The target was a DUF2383 domain-containing protein from Eubacteriales, possibly a single domain of the full protein. Its binding site was a helical stretch with a loop at one end, and the binder was a 64-residue minibinder that laid two helices against it.

Target sequence: MEQNCNVALLNEIYQNSKMGIDAIDTVSKKVDDRQLKSDLTTQSEQYSQFASQARQELAQRGTAPIDNGPLSKASLWSSIQFNTLIDSTPSHIAEMMINGSTMGIVQMTKQVREHSDIDDPVRNMASRLIRQEQDNIERMKQYL

Starting binder: MSLKELSNALAKIAQELFQFLIELGEEAIKNGDEEKKERVRKAIISLTDSAQAIQKLINEEAKQ

Modelled complex:
């Protein structure tokens, strides 16, 4: 029970972080604005740090991270491709990033509250990711 | 076929369908065909919803 809850939350942190990296990889190809591209690069590096920390914590518990499923990756890619085909302005890209970060905050907050027996390191990692997503939203608001 | 093999095969098919729809959307935008653009948008949303729902079910089955 306790190991399953910690592993589940760590995999959520890993998967959400990897989804963020994938989203930025996809959307950055459409970004010409120098400042927005720099902000997205910084954001991707932060997600990489969370993914690495989650992987390390999973390894200490004897498990490998579970990557996002291929259907989820395909749907993320297609959503970004179509939305940026319609509108690739910095304002629209920022709006897309804000919506993604908001969904990540909601999902992670629910996961933390649903798991009562989370170890302190895992709970702290989830809380840091939530705060990072909040900061990312504020940074993206500059482009709206 | 294993659940993992099925998931990968479905993803490949979905990727090809998404690519086709993106290309149709590009042509519709280039030609100013707003009706086709809207139909493509709806198709992408439907495929996305299905892919996400199927992935969720696959993940649940993999836990067993």
């Amino acid at each position: 029970m306790e190991q399953n809850c910690n592993v589940a939350l760590l995999n959520e942190i890993y998967q959400n972080s990897k989804m963020g990296i994938d989203a930025i990889d996809t959307v950055s190809k459409k970004v010409d604005d120098r400042q927005l591209k720099s902000d997205l690069t910084t954001q991707s590096e932060q997600y990489s740090q969370f993914a690495s920390q989650a992987r390390q914590e999973l390894a200490q518990r004897g498990t490998a991270p579970i990557d996002n499923g291929p259907l989820s990756k395909a749907s993320l890619w297609s959503s970004i491709q179509f939305n940026t085909l319609i509108d690739s302005t910095p304002s629209h890209i920022a709006e897309m990033m804000i919506n993604g970060s908001t969904m990540g905050i909601v999902q992670m907050t629910k996961q933390v509250r649903e798991h009562s027996d989370i170890d302190d390191p895992v709970r702290n990692m989830a809380s840091r990711l939530i705060r990072q997503e909040q900061d990312n939203i504020e940074r993206m608001k500059q482009y709206l | 076929m294993s659940l993992k093999e099925l998931s990968n095969a479905l993803a490949k098919i979905a990727q090809e369908l998404f690519q086709f729809l993106i290309e149709l959307g590009e042509e519709a935008i280039k030609n100013g065909d707003e009706e086709k653009k809207e139909r493509v948008r709806k198709a992408i949303i439907s495929l996305t919803d299905s892919a996400q729902a199927i992935q969720k079910l696959i993940n649940e089955e993999a836990k067993q």

The site ran from the target's G69, in the loop, through P70 and L71, past A74, S75 and S78, to Q81, F82 and L85. Both ends were largely hydrophobic, with small side chains in the middle. All structures and outcomes below come from computation, with no assay behind them. Each mutant was compared with the parent, meaning the best design up to that point, and every substitution was in the binder.

## Mutant 1: positions 8 and 15

N to T at position 8, with Q to D at position 15, was predicted to destabilize the complex. Both sat on the first helix, where N8 had only grazed the target's P70 and Q15 its A74. The mutant could not be placed reliably, and such faint contacts did not explain the loss. Threonine and aspartate are relatively poor helix formers, which may have contributed.

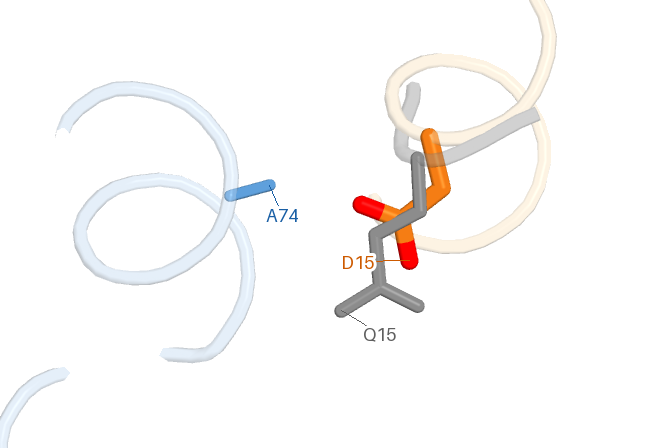
Q to D at position 15 near A74, with the old side chain in gray, the new one in orange and target residues in blue. In every panel, a dashed line is a polar contact in that particular model; a bond that most other predictions lack is treated as absent in the text.

## Mutant 2: positions 18 and 55

Combining F to R at position 18 with Q to W at position 55 strongly destabilized the predicted complex. F18 had covered the target's A74, S75 and S78, while Q55, on the second helix, had lain against G69 and L71 and hydrogen-bonded to the L71 backbone. No dependable binding mode remained. Putting a charge on a packed surface or losing the backbone bond could each have been responsible.

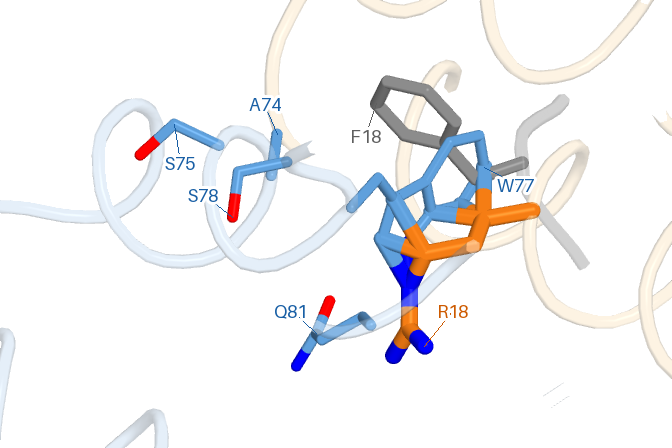
F to R at position 18, shown with the target's A74, S75, W77, S78 and Q81.

## Mutant 3: positions 8 and 26

With N to W at position 8 and E to I at position 26, the complex was predicted to be less stable. N8 had been at the fringe of the target's P70, and E26 had rested on L85. Isoleucine might seem a natural partner for leucine, but the mutant's placement was uncertain, and the old contacts offered no clear cause.

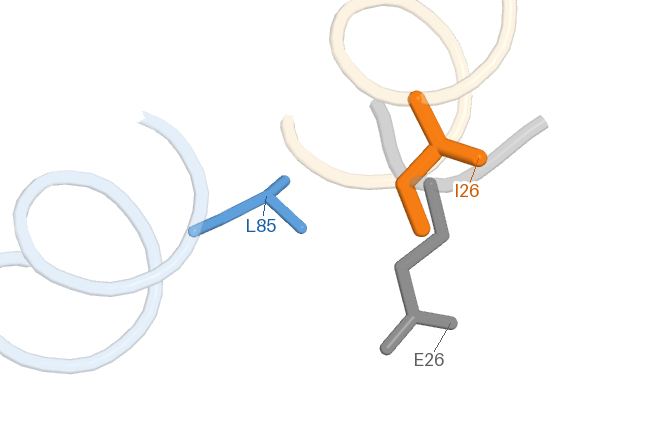
E to I at position 26 beside the target's L85.

## Mutant 4: positions 11 and 55

A to M at position 11 and Q to T at position 55 together brought a large predicted destabilization. A11 had fitted against the target's P70 and L71, and Q55 had bonded to the L71 backbone. The mutant had no trustworthy pose. Methionine may have been too large for the first spot, or threonine too short for the second.

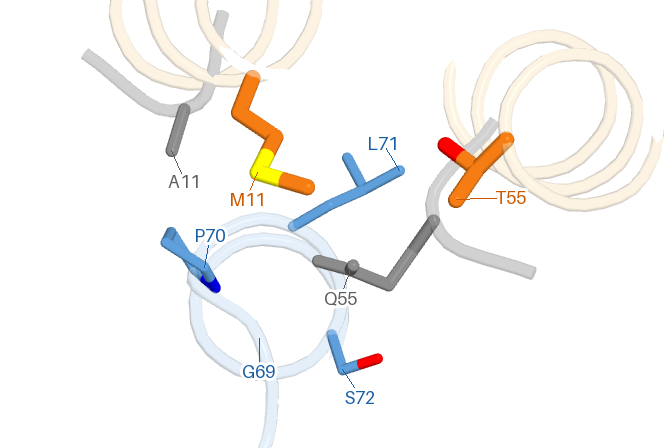
Q to T at position 55 and A to M at position 11, with the target's G69, P70, L71 and S72.

## Mutant 5: positions 22 and 37

The pairing of I to S at position 22 and K to R at position 37 was predicted to destabilize the complex severely. I22 had contacted the target's Q81 and F82, whereas K37 had merely brushed F82. No reliable arrangement emerged. Losing isoleucine's hydrophobic bulk seemed a likelier cause than exchanging one positive residue for another, though the two were not separated.

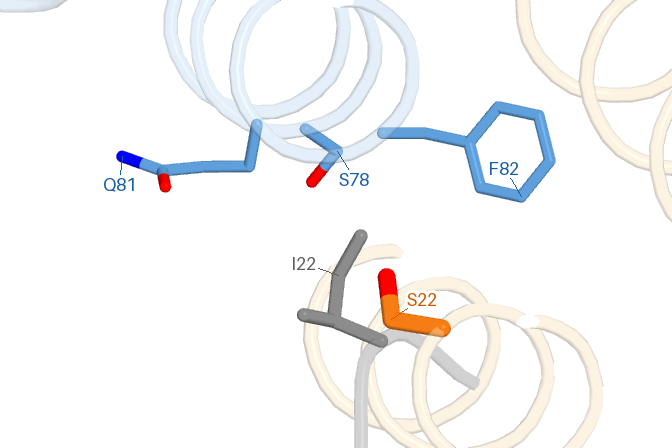
I to S at position 22, shown with the target's S78, Q81 and F82.

## Mutant 6: position 48

T to Q at position 48 was predicted to stabilize the complex greatly. From the second helix, threonine had touched only the target's S75. Glutamine kept that contact, extended to S79 and hydrogen-bonded to S78, while the binder's S7 settled against P70. A longer polar side chain apparently reached a serine hydroxyl that threonine could not. This mutant became the parent.

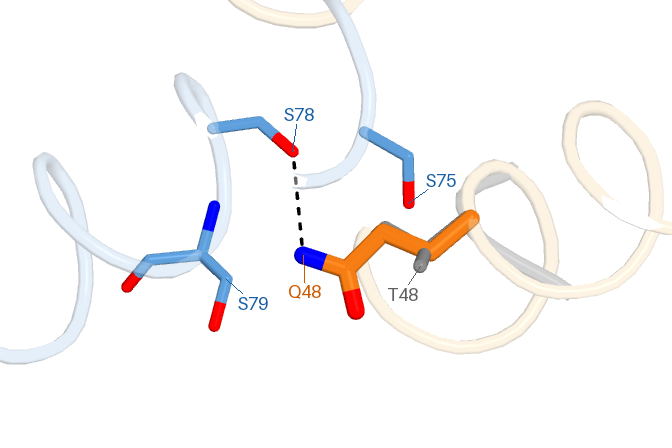
T to Q at position 48 among the target's S75, S78 and S79.

## Mutant 7: positions 7 and 63

S to W at position 7, alongside K to L at position 63, sharply destabilized the modelled complex. S7 had lain against the target's P70, and K63, near the binder's end, had scarcely met M1. Neither new residue held a lasting contact, and the binder's L10 and A11 both lost the target's L71. Tryptophan may have pried the first helix away from this end of the site.

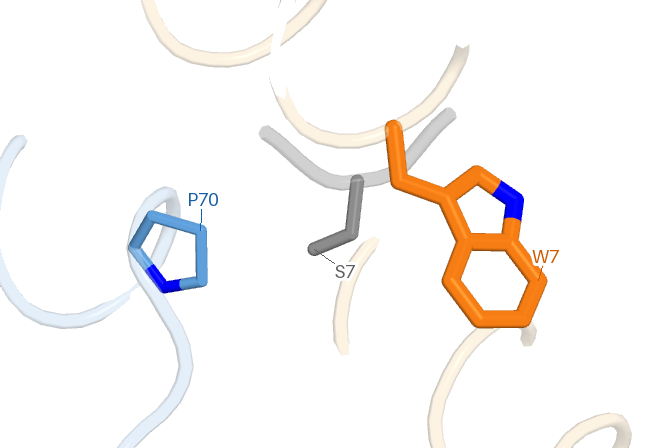
S to W at position 7 next to the target's P70.

## Mutant 8: position 48

Q to E at position 48 left predicted stability essentially unchanged. Glutamate retained the target's S75 and S79 and the hydrogen bond to S78, adding packing on S78 and a bond to the S79 backbone. These extras brought no clear benefit, perhaps because burying a charge offset them. The parent kept Q48.

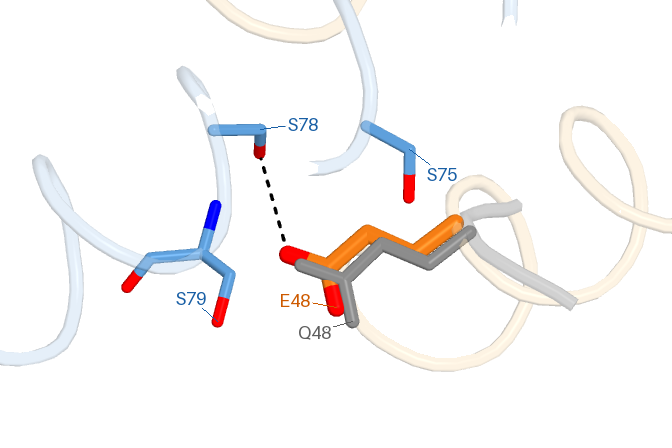
Q to E at position 48, with the target's S75, S78 and S79.

## Mutant 9: positions 7 and 51

A large predicted destabilization followed S to K at position 7 and A to L at position 51. The two small residues had sat against the target's P70 and L71, respectively, and with both enlarged the binder found no convincing pose. Crowding was plausible at either position, since even a hydrophobic side chain needs room to pack.

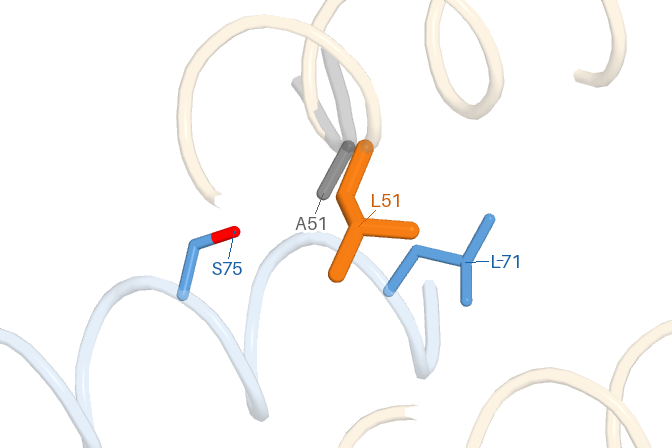
A to L at position 51 near the target's L71 and S75.

## Mutant 10: positions 26 and 63

E to M at position 26 and K to P at position 63 were jointly predicted to destabilize the complex. Methionine rested on the target's L85 as glutamate had, and the binder's I22 now reached L85 too. Proline lost lysine's marginal contact with the target's M1. These shifts did not account for the result, although proline could have frayed the end of the second helix.

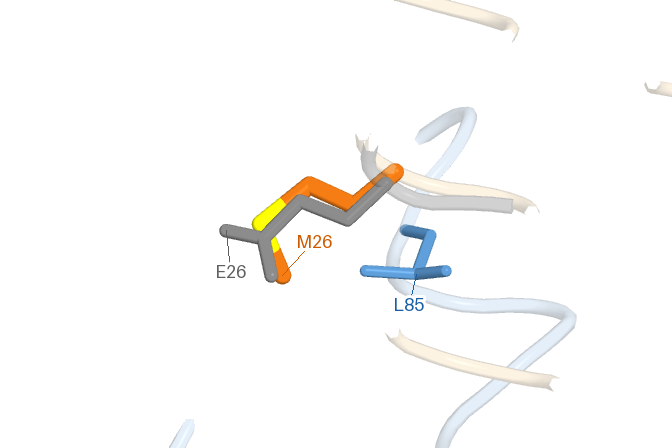
E to M at position 26 beside the target's L85.

## Mutant 11: positions 52 and 55

Q to I at position 52, together with Q to E at position 55, was predicted to stabilize the complex. Isoleucine packed against the target's S75, replacing glutamine's hydrogen bond to it. E55 preserved the contacts with G69 and L71, including the backbone bond, and added bonds to the backbone and side chain of S72. A carboxylate suits the exposed backbone NH groups at the start of a helix, which may have outweighed the binder's S7 leaving P70 and its I54 leaving L71. Both substitutions were carried forward, without either earning separate credit.

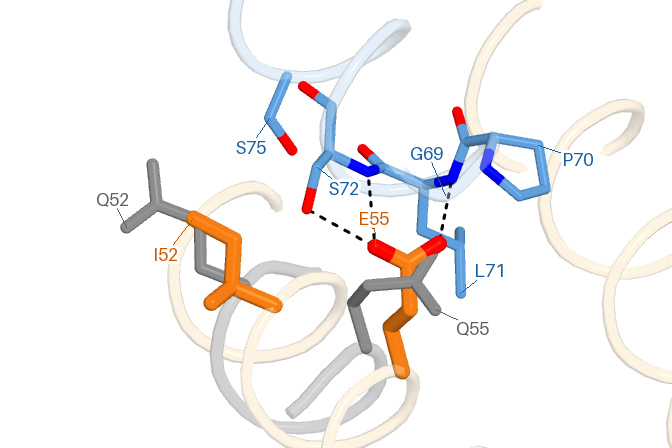
Q to E at position 55 and Q to I at position 52, with the target's G69, P70, L71, S72 and S75.

## Mutant 12: positions 15 and 37

The modelled complex was stabilized by Q to M at position 15 with K to L at position 37. In the parent, Q15 had leaned on the target's W77, and methionine covered both W77 and A74. Leucine packed against F82, which lysine had hardly reached. Each put a hydrophobic side chain beside an aromatic ring, a plausible source of the shared gain. This mutant became the new parent.

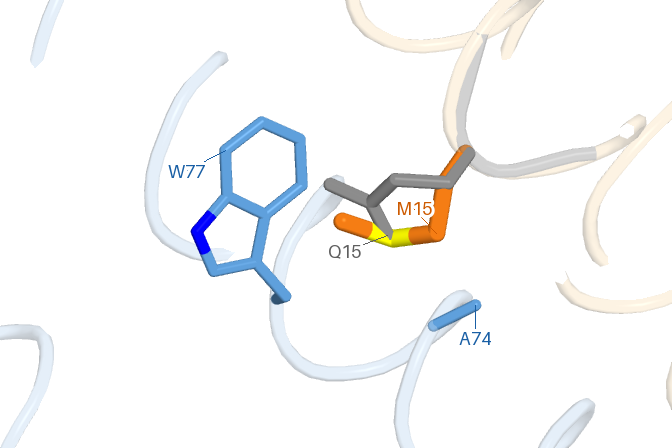
Q to M at position 15, shown with the target's A74 and W77.

## Mutant 13: position 55

E to K at position 55 was predicted to destabilize the complex heavily. Lysine still touched the target's L71 but lost G69 and the hydrogen bonds to L71 and S72. Contacts shifted elsewhere too: the binder's L10 left L71, for example, while its I22 and V40 gained F82. Lysine's side chain cannot accept a hydrogen bond from a backbone NH, so it probably removed an anchor at the start of the target helix.

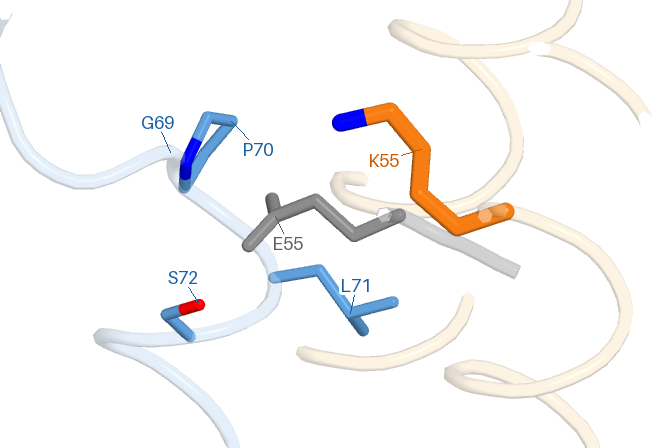
E to K at position 55 near the target's G69, P70, L71 and S72.

## Mutant 14: position 51

On its own, A to R at position 51 caused a large predicted destabilization. Alanine had nestled against the target's L71, and the arginine mutant could not be positioned with confidence. Along with the earlier mutant carrying leucine here, this suggested a gap with room only for a small side chain.

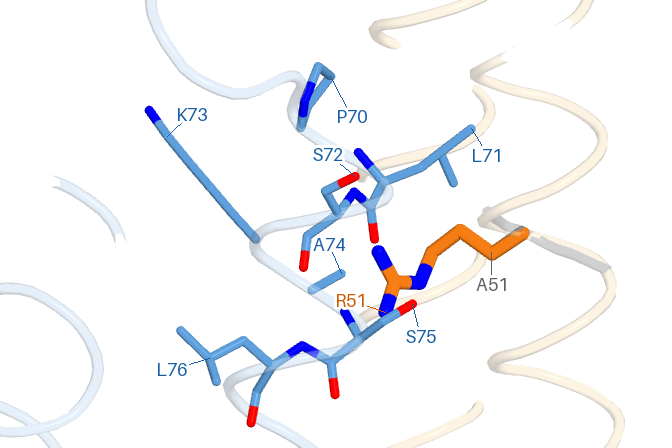
A to R at position 51, laid onto the parent's pose, with target residues P70 through L76.

## Mutant 15: position 48

Q to T at position 48, restoring the starting residue, was predicted to destabilize the complex. Threonine kept the target's S75 but lost the hydrogen bond to S78, and the binder's I52 slipped off S75. New contacts from the binder's I22 to S78 and V40 to F82 did not compensate. The reversal supported the idea that this position needed a long polar side chain.

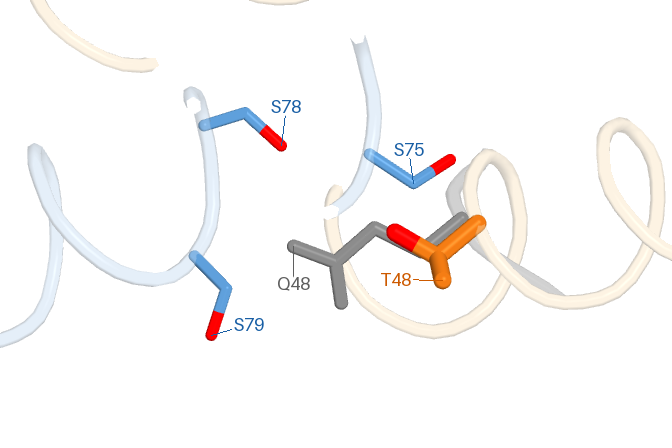
Q to T at position 48, with the target's S75, S78 and S79.

## Mutant 16: positions 29 and 55

Predicted stability fell with I to T at position 29 and E to D at position 55. Isoleucine had spanned the target's L85 and I86, whereas threonine reached only I86. Aspartate reproduced glutamate's packing and its bonds to L71 and S72. The contacts therefore pointed toward lost hydrophobic cover at position 29, although a cost from the shorter acid could not be excluded.

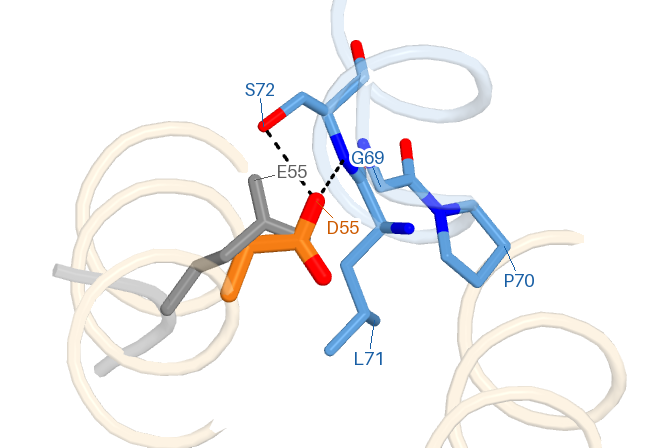
E to D at position 55, shown with the target's G69, P70, L71 and S72.

## Mutant 17: positions 52 and 55

I to Q at position 52 and E to Q at position 55 made no appreciable difference to predicted stability. Q52 regained its hydrogen bond to the target's S75, and Q55 held the L71 backbone while losing the bonds to S72. This reversed the substitutions of mutant 11 at no clear cost, so their advantage may have depended on the surrounding sequence, and a negative charge at position 55 appeared dispensable. The parent retained I52 and E55.

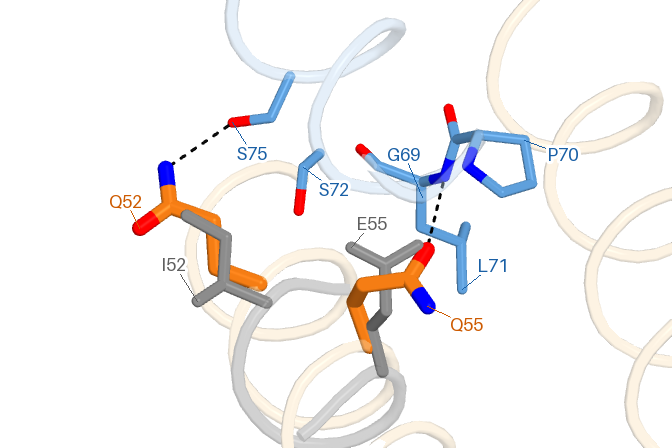
E to Q at position 55 and I to Q at position 52, with the target's G69, P70, L71, S72 and S75.

## Mutant 18: positions 15 and 22

M to F at position 15, combined with I to A at position 22, was predicted to destabilize the complex markedly. Phenylalanine contacted the target's A74 and W77, as methionine had. Alanine gave up isoleucine's packing on W77 and Q81 and only skimmed L85. As with serine earlier, shrinking position 22 was the likelier cause, though a poor fit of the rigid ring at position 15 remained possible.

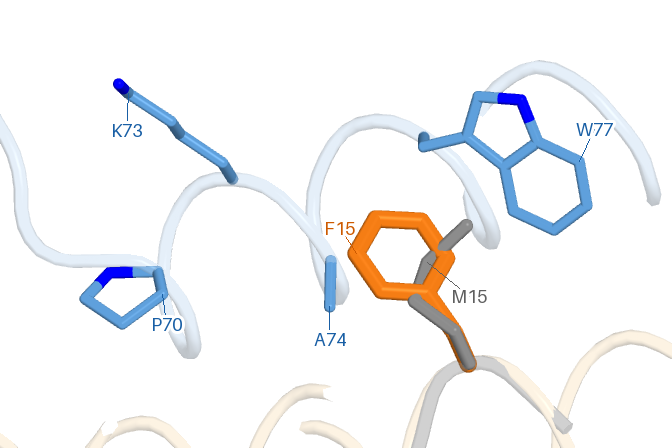
M to F at position 15 near the target's P70, K73, A74 and W77.

## The final design and the target's preferences

The best design overall was mutant 12. It carried Q to M at position 15, K to L at position 37, T to Q at position 48, Q to I at position 52 and Q to E at position 55. Its interface was modelled with confidence, and the complex was predicted to be far more stable than at the start.

Final binder: MSLKELSNALAKIAMELFQFLIELGEEAIKNGDEEKLERVRKAIISLQDSAIAIEKLINEEAKQ

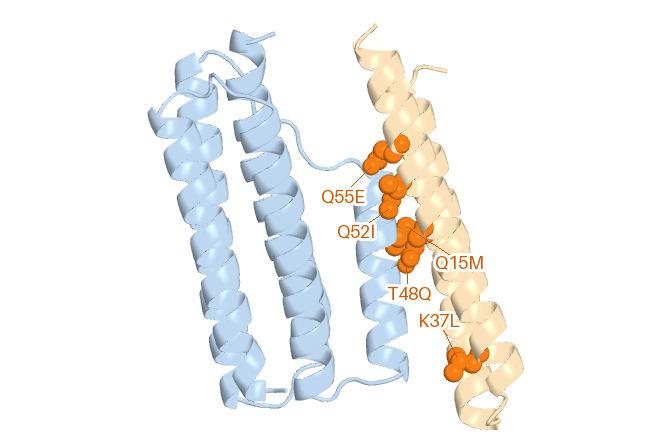
The whole final complex, with the target in pale blue, the binder in pale orange and side chains that differ from the start as orange spheres.

The predictions favored two polar anchors on the binder's second helix. Position 48 did best with glutamine or glutamate, long enough to bond to the target's S78. Position 55 favored a hydrogen-bond acceptor that reached the L71 backbone, again glutamate or glutamine. Position 52 accommodated either isoleucine or glutamine against S75.

Around these anchors, the predictions favored hydrophobic cover. The binder's L10, A11 and A51 enclosed the target's L71, M15 lay on A74 and W77, F18 covered the middle of the site, I22 met W77 and Q81, I29 spanned L85 and I86, and L37 joined I44 and R41 on F82. Support for most of these came from the modelled contacts or from paired substitutions, so their individual contributions remained uncertain.

The clearest things to avoid, according to the predictions, were arginine at position 51, lysine at position 55 and threonine at position 48. Paired substitutions also cautioned against enlarging positions 7, 11 and 51 near the target's P70 and L71, placing a charge at position 18, or shrinking the hydrophobic side chains at positions 22 and 29.